# Fitting a minibinder to a MarR-type protein

How can a small protein grip a surface that is partly greasy, partly polar and partly charged? Nonpolar groups favor being covered, but any polar group that loses its water needs a new partner. That is the problem at this site on an HTH marR-type domain-containing protein from an unclassified Leifsonia.

Target sequence: MSGQAGHWVRRAHQVHNALWVSTVSGAVTPSQFAVLSVLAESPDVDQNAISRGTSLDTSTTGAIVNRLAQRGLLEMRKDPSDLRRNLLRLSPQGEQEFRELAHKAAHMTDAYTDALDESERHQLVSLLKRLVETGESS

Starting minibinder, 76 residues: SAADALLKNPEKALNKLDWFIEELGGQAYSKDYRELIDLFMEKSGGKADFSKFSEEDKERAKKLFEALKKQLEAAQ

Computed backbone of the complex, before any changes:
């Protein structure tokens, strides 16, 4: 058990989510924040771009986009070059909430890895990226 | 029951539904999650509002919340 990477990944995820609720938001989930983050960086993109930018599948992305739109945090409009497509961007309320959440998320990241020194934090990120990229490249 | 309580508080119900994605590992393959979100979209446009839910709609939502809760418990 203790030598199993999957065991520790599951436990790290649980710790992350508990810390997120206590320090960032109980109302905006990590996946919802990821969608807001993509739109903050790249406004006026379609759902497929959001799905790619978040690594969430298209069904999950659609559910999150609809929930955030219902909450008034993002806006949809028809793509003038292809009326079958919706383009999405943060609303003014969504931009304000994203800035507050991003500030809190930065603090949560420090707390999440507080037991690790700078070199260990870089190693952790590098190793996790390698695991994820290998798994997602198939 | 816990599902009965959620049906009396639509904001809490939608918040719980949002967190199921995180607890299920971001998997779009939960049919019960998709059916529940579709029900909210159909009846309230995704808003935290049960006024357009019939008693049948509420009973269906309750069963779907209970099924999701059991899926989470099995995944622990």
């Amino acid at each position: 058990m203790s030598g199993q990477a999957g065991h520790w990944v599951r436990r790290a995820h649980q710790v992350h989510n508990a810390l997120w609720v206590s320090t960032v938001s109980g109302a905006v989930t990590p996946s919802q924040f990821a969608v807001l983050s993509v739109l903050a960086e790249s406004p006026d993109v379609d759902q497929n771009a959001i799905s790619r930018g978040t690594s969430l599948d298209t069904s999950t992305t659609g559910a999150i986009v609809n929930r955030l739109a219902q909450r008034g945090l993002l806006e949809m409009r028809k793509d003038p070059s292809d009326l079958r497509r919706n383009l999405l961007r943060l609303s003014p309320q969504g931009e304000q909430e994203f800035r507050e959440l991003a500030h809190k998320a930065a603090h949560m990241t420090d707390a999440y890895t507080d037991a690790l020194d700078e070199s260990e934090r870089h190693q952790l990120v590098s190793l996790l990226k390698r695991l994820v990229e290998t798994g997602e490249s198939s | 029951s816990a599902a009965d309580a959620l049906l009396k508080n639509p904001e809490k119900a939608l918040n719980k539904l949002d967190w199921f994605i995180e607890e299920l590992g971001g998997q779009a393959y939960s049919k019960d999650y998709r059916e529940l979100i579709d029900l909210f979209m159909e009846k309230s446009g995704g808003k935290a509002d049960f006024s357009k839910f019939s008693e049948e709609d509420k009973e269906r939502a309750k069963k779907l919340f209970e099924a999701l809760k059991k899926q989470l418990e099995a995944a622990q």

Every structure and binding outcome here comes from computation, with no measurement behind it. Each design changes the binder and is compared with the incumbent, the best design up to that point.

## Ile21→Val

What does Ile21→Val, in the binder's second helix, do?

It is predicted to weaken binding. Isoleucine rests against target Ile64, whereas valine, a carbon shorter, meets Thr60 instead. Binder Tyr29 and Ile37 gain contacts, but binder Asn15 loses its hydrogen bond to the backbone of target Gly26. The longer side chain probably fits this nonpolar spot better, and the starting design stays.

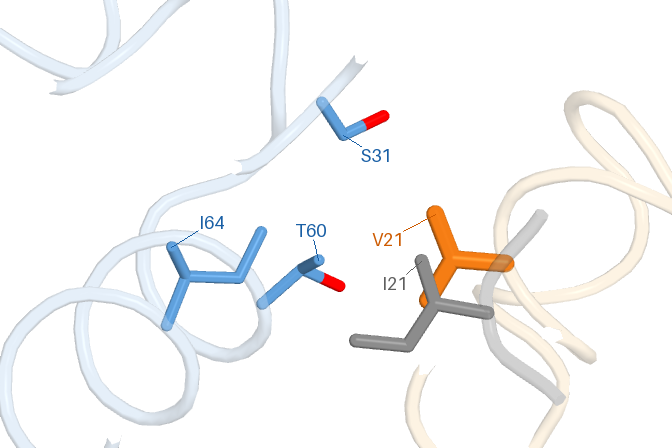
Ile21→Val near target Ser31, Thr60 and Ile64, with the old side chain gray, the new one orange and target residues blue. These views use one predicted model apiece and draw its polar contacts as dashes; the description keeps to bonds found in a majority of the models.

## Glu22→Val

How does Glu22→Val, one position along, fare?

This change is expected to hurt. Glutamate hydrogen-bonds to target Thr29 and Ser31, including the Ser31 backbone, and lies against Pro30. With valine, the binder has no reliable placement, plausibly because a short hydrocarbon side chain cannot accept hydrogen bonds.

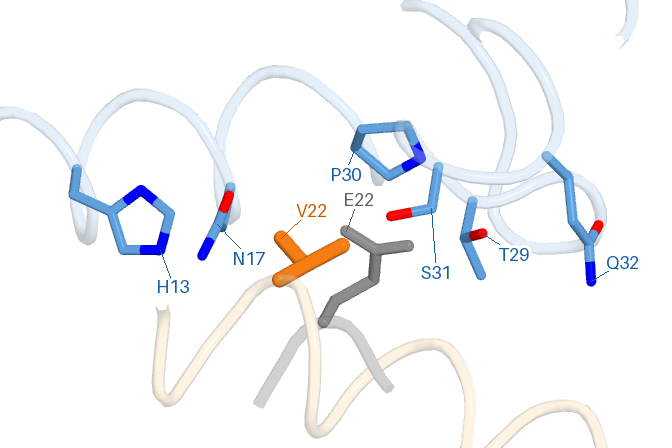
Glu22→Val with target His13, Asn17, Thr29, Pro30, Ser31 and Gln32.

## Asn15→Asp and Arg34→Lys

What follows from pairing Asn15→Asp in the second helix with Arg34→Lys in the third?

The pair is predicted to strengthen binding and becomes the incumbent. Position 15 trades its hydrogen bond to target Gly26 for salt bridges with Arg67 and Arg71. Lys34 settles against target Gly62, Ala63 and Asn66, where arginine had no lasting contact. The binder also shifts, bringing its Glu11 to the same arginines. Charge pairing is a possible reason, but neither change can be credited alone.

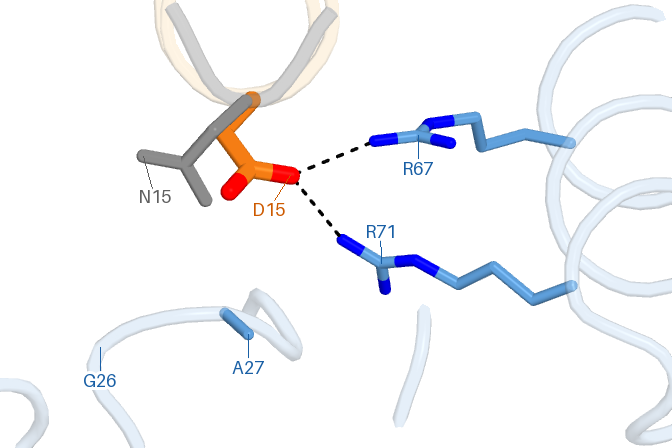
Asn15→Asp with target Gly26, Ala27, Arg67 and Arg71.

## Lys34→Phe

What happens with Lys34→Phe in the third helix?

Predicted binding weakens sharply. Lysine lies along target Gly62, Ala63 and Asn66, but the phenylalanine design cannot be placed with confidence. A broad, rigid ring may not fit where a flexible chain does.

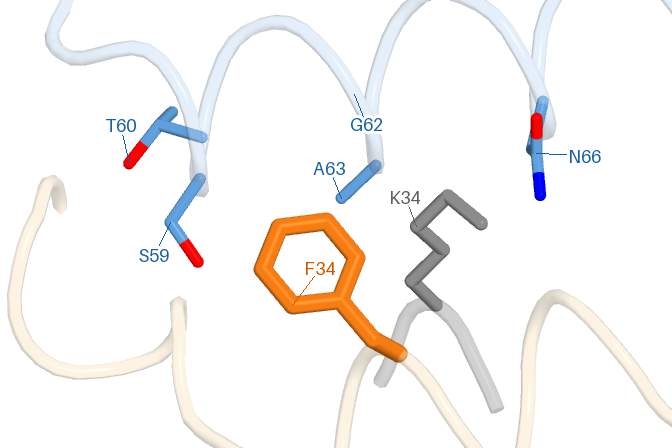
Lys34→Phe laid onto the earlier design's pose, with target Ser59, Thr60, Gly62, Ala63 and Asn66.

## Glu11→Asp and Leu14→Met

How do Glu11→Asp and Leu14→Met, both in the second helix, compare with the incumbent?

Together they are expected to hurt badly. Methionine keeps leucine's contact with target Arg67, but the shorter Asp11 gives up glutamate's salt bridges to Arg67 and Arg71. Binder Asp18 also loses target Arg71, and binder Ile37 leaves target Asn66 and Gln70, though binder Ile21 and Glu22 gain contacts. Lost charge pairing may contribute, but the changes cannot be separated.

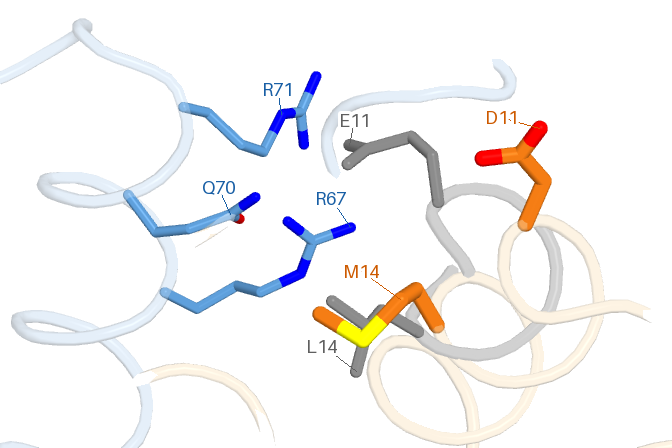
Leu14→Met and Glu11→Asp with target Arg67, Gln70 and Arg71.

## Lys31→Ile

What is the effect of Lys31→Ile, early in the third helix?

It is predicted to weaken binding greatly. Lysine only grazes target Ser59, yet with isoleucine the binder's position becomes uncertain. So faint a contact does not explain the result.

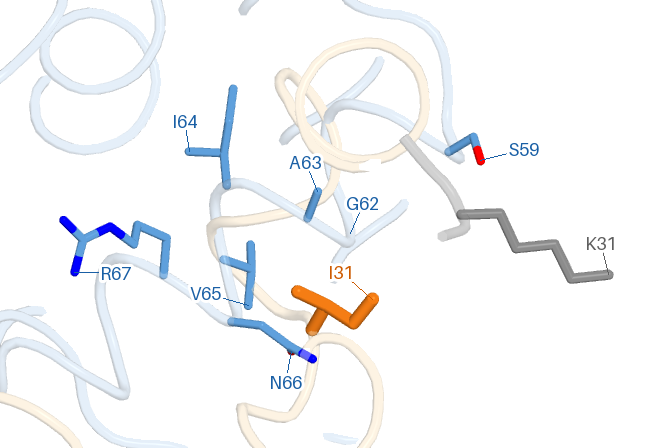
Lys31→Ile laid onto the earlier design's pose, with target Ser59 and Gly62 through Arg67.

## Met41→Asn and Lys58→Arg

What comes of Met41→Asn in the third helix, with Lys58→Arg in the fourth?

A large loss of binding is predicted. Met41 leans on target Ala69 and Gln70, while Lys58 has no consistent partner on the target. The new design yields no dependable arrangement. Replacing a nonpolar contact with a short, polar amide is the likelier cause, though Arg58 cannot be excluded.

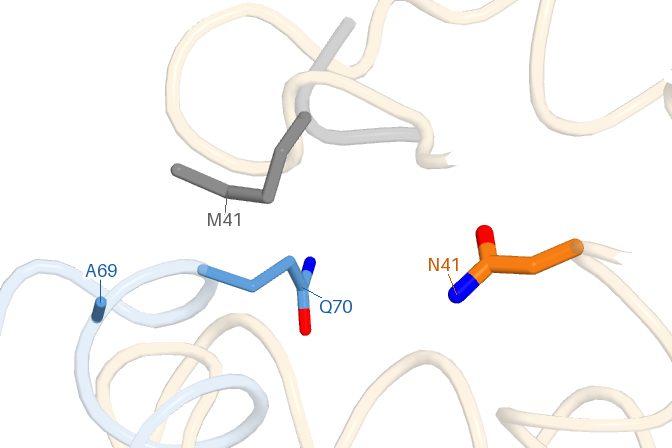
Met41→Asn laid onto the earlier design's pose, with target Ala69 and Gln70.

## Ala48→Arg

How does Ala48→Arg, in a binder loop, turn out?

It is expected to hurt considerably. Alanine just brushes target Gln70, whereas arginine puts a positive charge near target Arg67. Binder Glu11 loses its salt bridge to target Arg71, and binder Ile37 and Gly46 lose target Gln70. Repulsion between like charges probably unsettles this region.

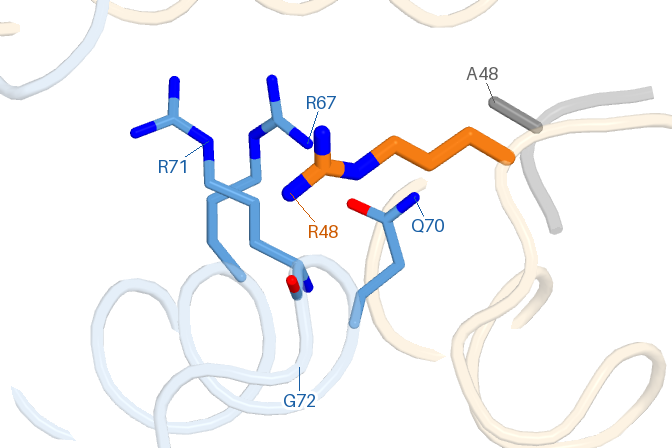
Ala48→Arg with target Arg67, Gln70, Arg71 and Gly72.

## Leu14→Gln

What does Leu14→Gln do by itself?

Binding is predicted to weaken markedly. Leucine sits against target Arg67, and with glutamine no trustworthy complex emerges. Arginine has a hydrocarbon stem beneath its charged tip, which leucine may cover better than a polar amide can.

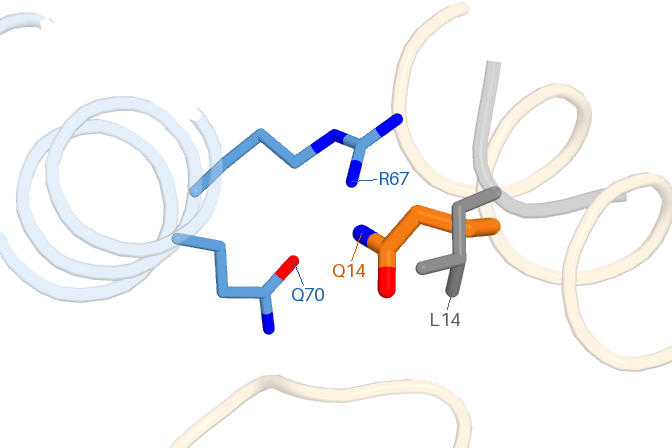
Leu14→Gln with target Arg67 and Gln70.

## Leu14→Val and Asp18→Ser

What if Leu14→Val comes with Asp18→Ser, one helical turn away?

The combination is expected to hurt severely. In the incumbent, both residues touch target Arg67, and Asp18 forms salt bridges with Arg67 and Arg71 and a hydrogen bond to Gln32. The new design has no well-defined placement. Valine has less reach and serine has no charge, so either or both could be responsible.

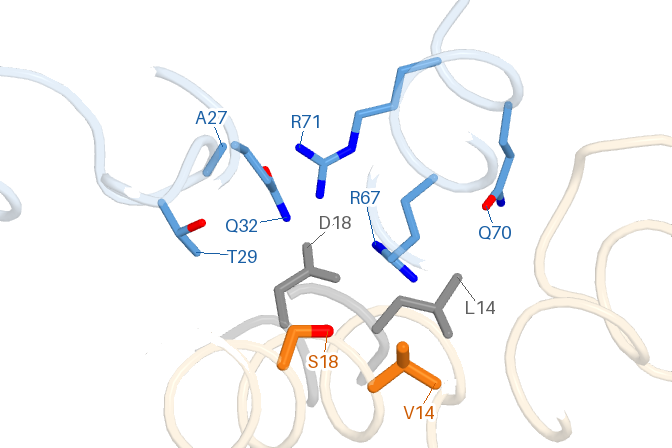
Asp18→Ser and Leu14→Val with target Ala27, Thr29, Gln32, Arg67, Gln70 and Arg71.

## Ala5→Glu

Where does Ala5→Glu, in the first helix, leave the design?

It is predicted to strengthen binding, giving a new incumbent. Neither alanine nor glutamate makes steady contact with the target, so the contacts offer no explanation. An effect on the binder's own helix or overall charge is possible.

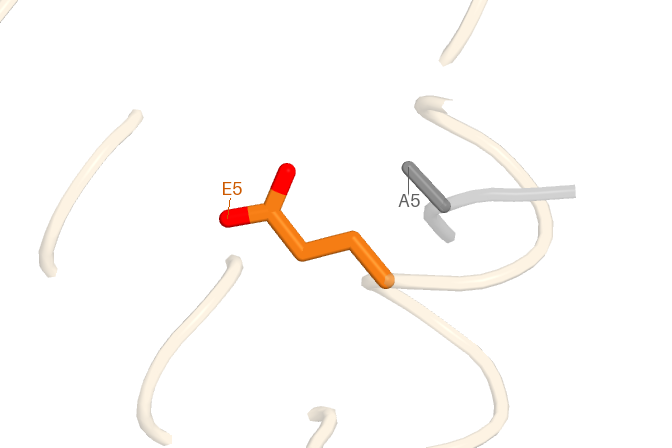
Ala5→Glu, with no target residue close enough to be drawn.

## Asp4→Glu and Met41→Ile

What results from Asp4→Glu in the first helix, with Met41→Ile in the third?

Predicted binding is about the same, and the incumbent stays. Position 4 has no lasting target contact either way. Isoleucine keeps methionine's contact with target Gln70 but loses Ala69. Alongside the asparagine design, this suggests that position 41 needs nonpolar bulk more than a particular shape, although both designs carry a second change.

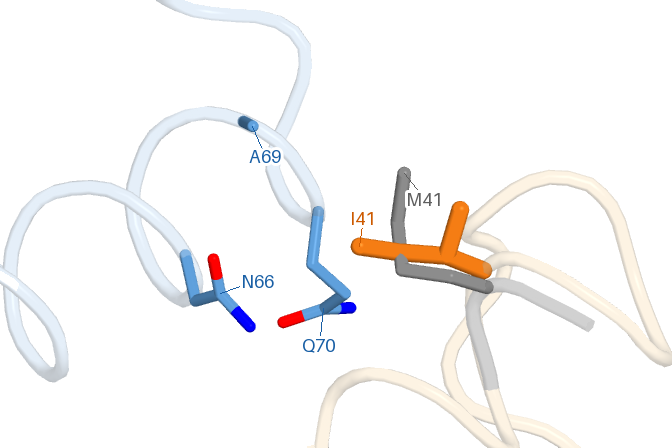
Met41→Ile with target Asn66, Ala69 and Gln70.

## Glu23→Ser

How does Glu23→Ser, late in the second helix, fare?

The change is expected to help, and it is carried into the incumbent. Glutamate skims target His13 and Asn17, while serine skims only His13. The backbone of binder Gly26 also loses a hydrogen bond to target Thr60. The contacts do not account for the gain, though a small neutral residue may sit more easily at this edge.

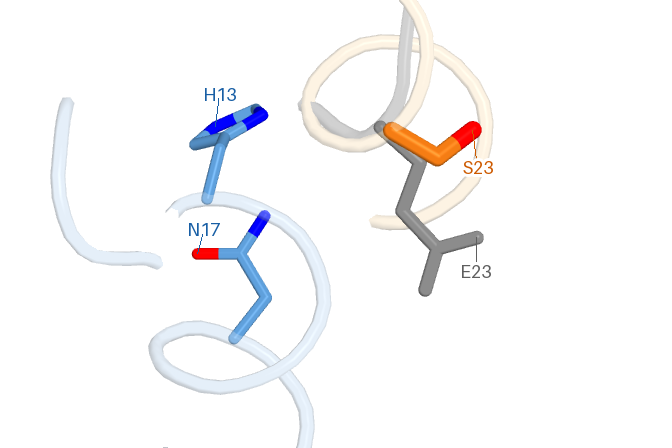
Glu23→Ser with target His13 and Asn17.

## Glu22→His

What does Glu22→His do to the new incumbent?

It is predicted to weaken binding substantially. Histidine still touches target Thr29 and Pro30 and hydrogen-bonds to Ser31, even adding Asn17, but glutamate's bonds to Thr29 and the Ser31 backbone disappear. Binder Trp19 loses target Gly26, and binder Tyr29 loses target Thr60 and Ile64. A ring apparently cannot reproduce the carboxylate's geometry.

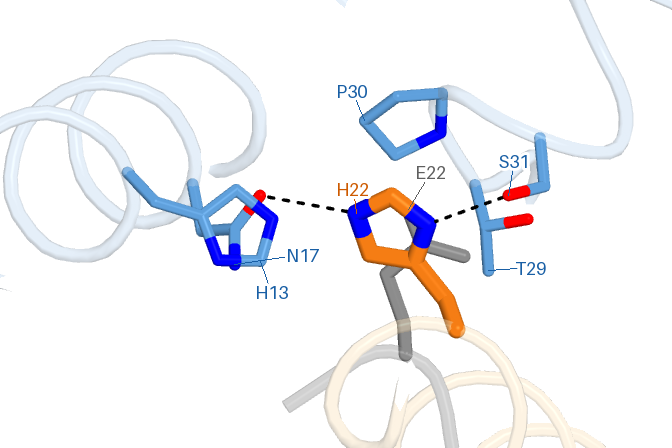
Glu22→His with target His13, Asn17, Thr29, Pro30 and Ser31.

## Asp15→Asn

What happens when Asp15→Asn restores the starting residue?

Binding is expected to stay much the same, so Asp15 remains. Salt bridges to target Arg67 and Arg71 give way to hydrogen bonds with the backbone of target Gly26 and Ala27, while binder Trp19 stops resting on that glycine. The two sets of polar contacts seem comparable, which cautions against crediting the earlier paired gain to aspartate alone.

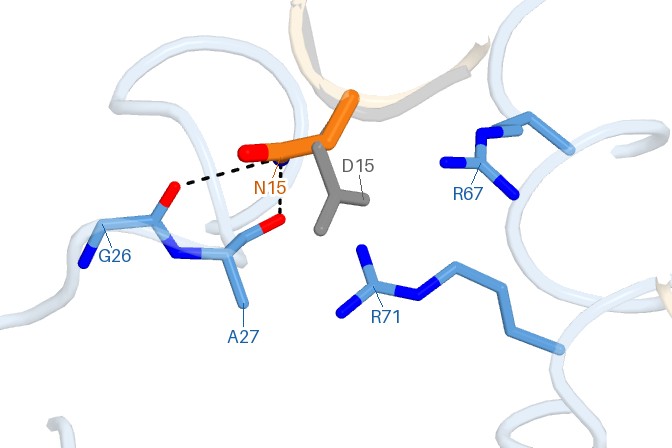
Asp15→Asn with target Gly26, Ala27, Arg67 and Arg71.

## Trp19→Arg

What is the effect of Trp19→Arg in the second helix?

It is predicted to make little difference, and tryptophan stays. The ring spreads over target Asn17, Trp20, Val21, Gly26, Thr29 and Pro30. Arginine retains only Val21 and Gly26, including the hydrogen bond to the Gly26 backbone, and binder Glu22 loses its bond to target Thr29. A long side chain that donates a hydrogen bond may be enough here.

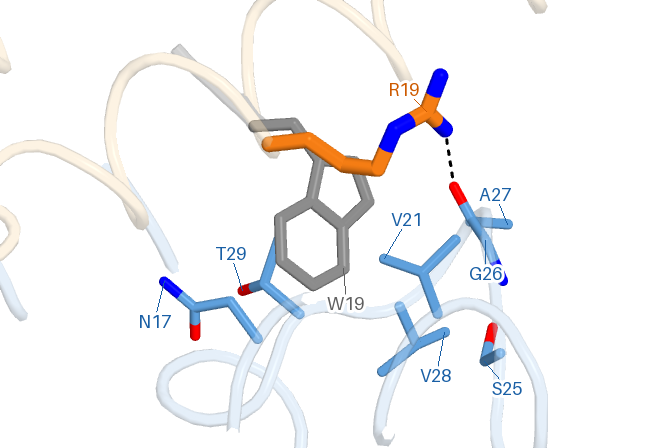
Trp19→Arg with target Asn17, Val21 and Ser25 through Thr29.

## Asp18→Thr

How does Asp18→Thr perform on its own?

It is expected to hurt a great deal. Aspartate links target Gln32, Arg67 and Arg71, and with threonine the binder's location is unresolved. A neutral hydroxyl cannot form salt bridges. This fits the earlier serine design and suggests that charge matters more here than at position 15.

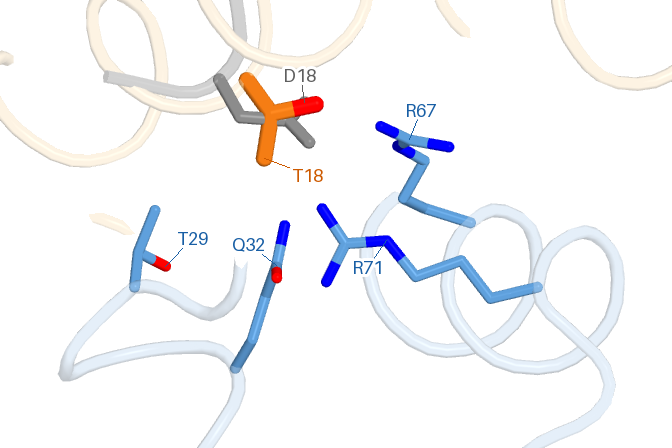
Asp18→Thr laid onto the earlier design's pose, with target Thr29, Gln32, Arg67 and Arg71.

## Glu11→Pro and Tyr29→Ile

What follows from Glu11→Pro in the second helix, with Tyr29→Ile in the loop after it?

The pair is predicted to weaken binding steeply. Glu11 by now only grazes target Arg67, as does proline. Isoleucine keeps tyrosine's contacts with target Thr60 and Ala63 but misses Ile64. Binder Tyr33 loses target Arg67, while binder Glu22 gains contact with target Ser31. Reduced nonpolar coverage or a helix disturbed by proline could each explain the loss.

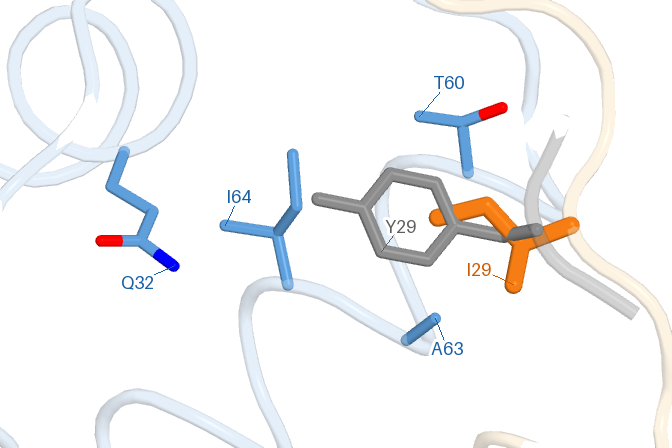
Tyr29→Ile with target Gln32, Thr60, Ala63 and Ile64.

## Glu22→Met

How does Glu22→Met compare with the incumbent?

This change is expected to hurt. Methionine lies against target Thr29, Pro30 and Ser31 but makes none of glutamate's hydrogen bonds. Binder Gly26 regains its bond to target Thr60, while binder Tyr33 loses target Arg67. Similar length seems insufficient without the carboxylate, consistent with the valine and histidine designs.

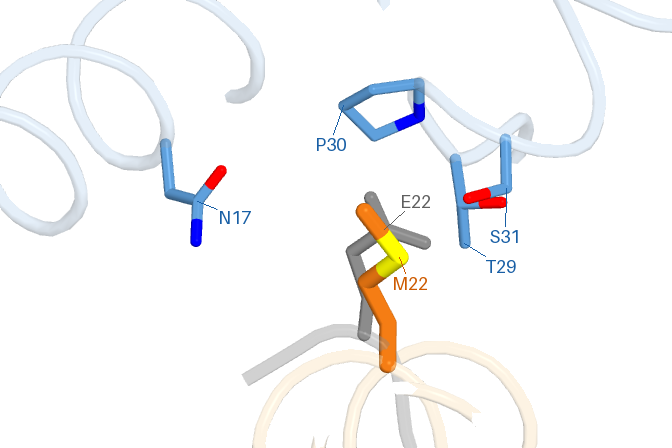
Glu22→Met with target Asn17, Thr29, Pro30 and Ser31.

## The resulting binder

The best design carries Ala5→Glu, Asn15→Asp, Glu23→Ser and Arg34→Lys. It is predicted to bind far more strongly than the starting design, with a confidently modelled interface.

Final sequence: SAADELLKNPEKALDKLDWFIESLGGQAYSKDYKELIDLFMEKSGGKADFSKFSEEDKERAKKLFEALKKQLEAAQ

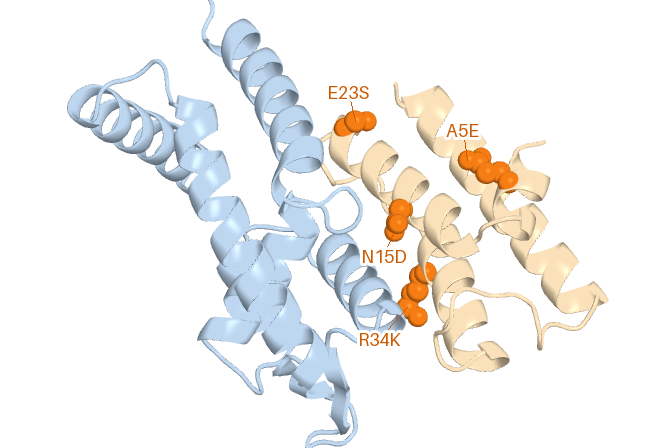
The whole final complex, with the target pale blue, the binder pale orange and side chains that differ from the start as orange spheres.

## What this target wants

The predictions favor two carboxylates on the binder's second helix: Asp18 facing target Gln32, Arg67 and Arg71, and Glu22 facing target Thr29 and Ser31. They also favor leucine at binder position 14, against target Arg67. Position 15 accepts aspartate or asparagine, and position 19 tryptophan or arginine.

Binder Tyr29, Tyr33, Ile37 and Met41 cover the target helix from Thr60 to Gln70, supported by hydrogen bonds from binder Asp38 to target Asn66 and from the binder's Gly46 backbone to target Gln70. Nonpolar bulk appears to suit positions 29 and 41, though neither was changed alone. Glu5 and Ser23 are favored for reasons the contacts leave open.

The predictions argue against removing the carboxylate at binder position 18 or 22, making position 14 polar, shortening Ile21, replacing Lys31 with isoleucine or Lys34 with phenylalanine, and putting a positive charge at position 48, beside the target's arginines.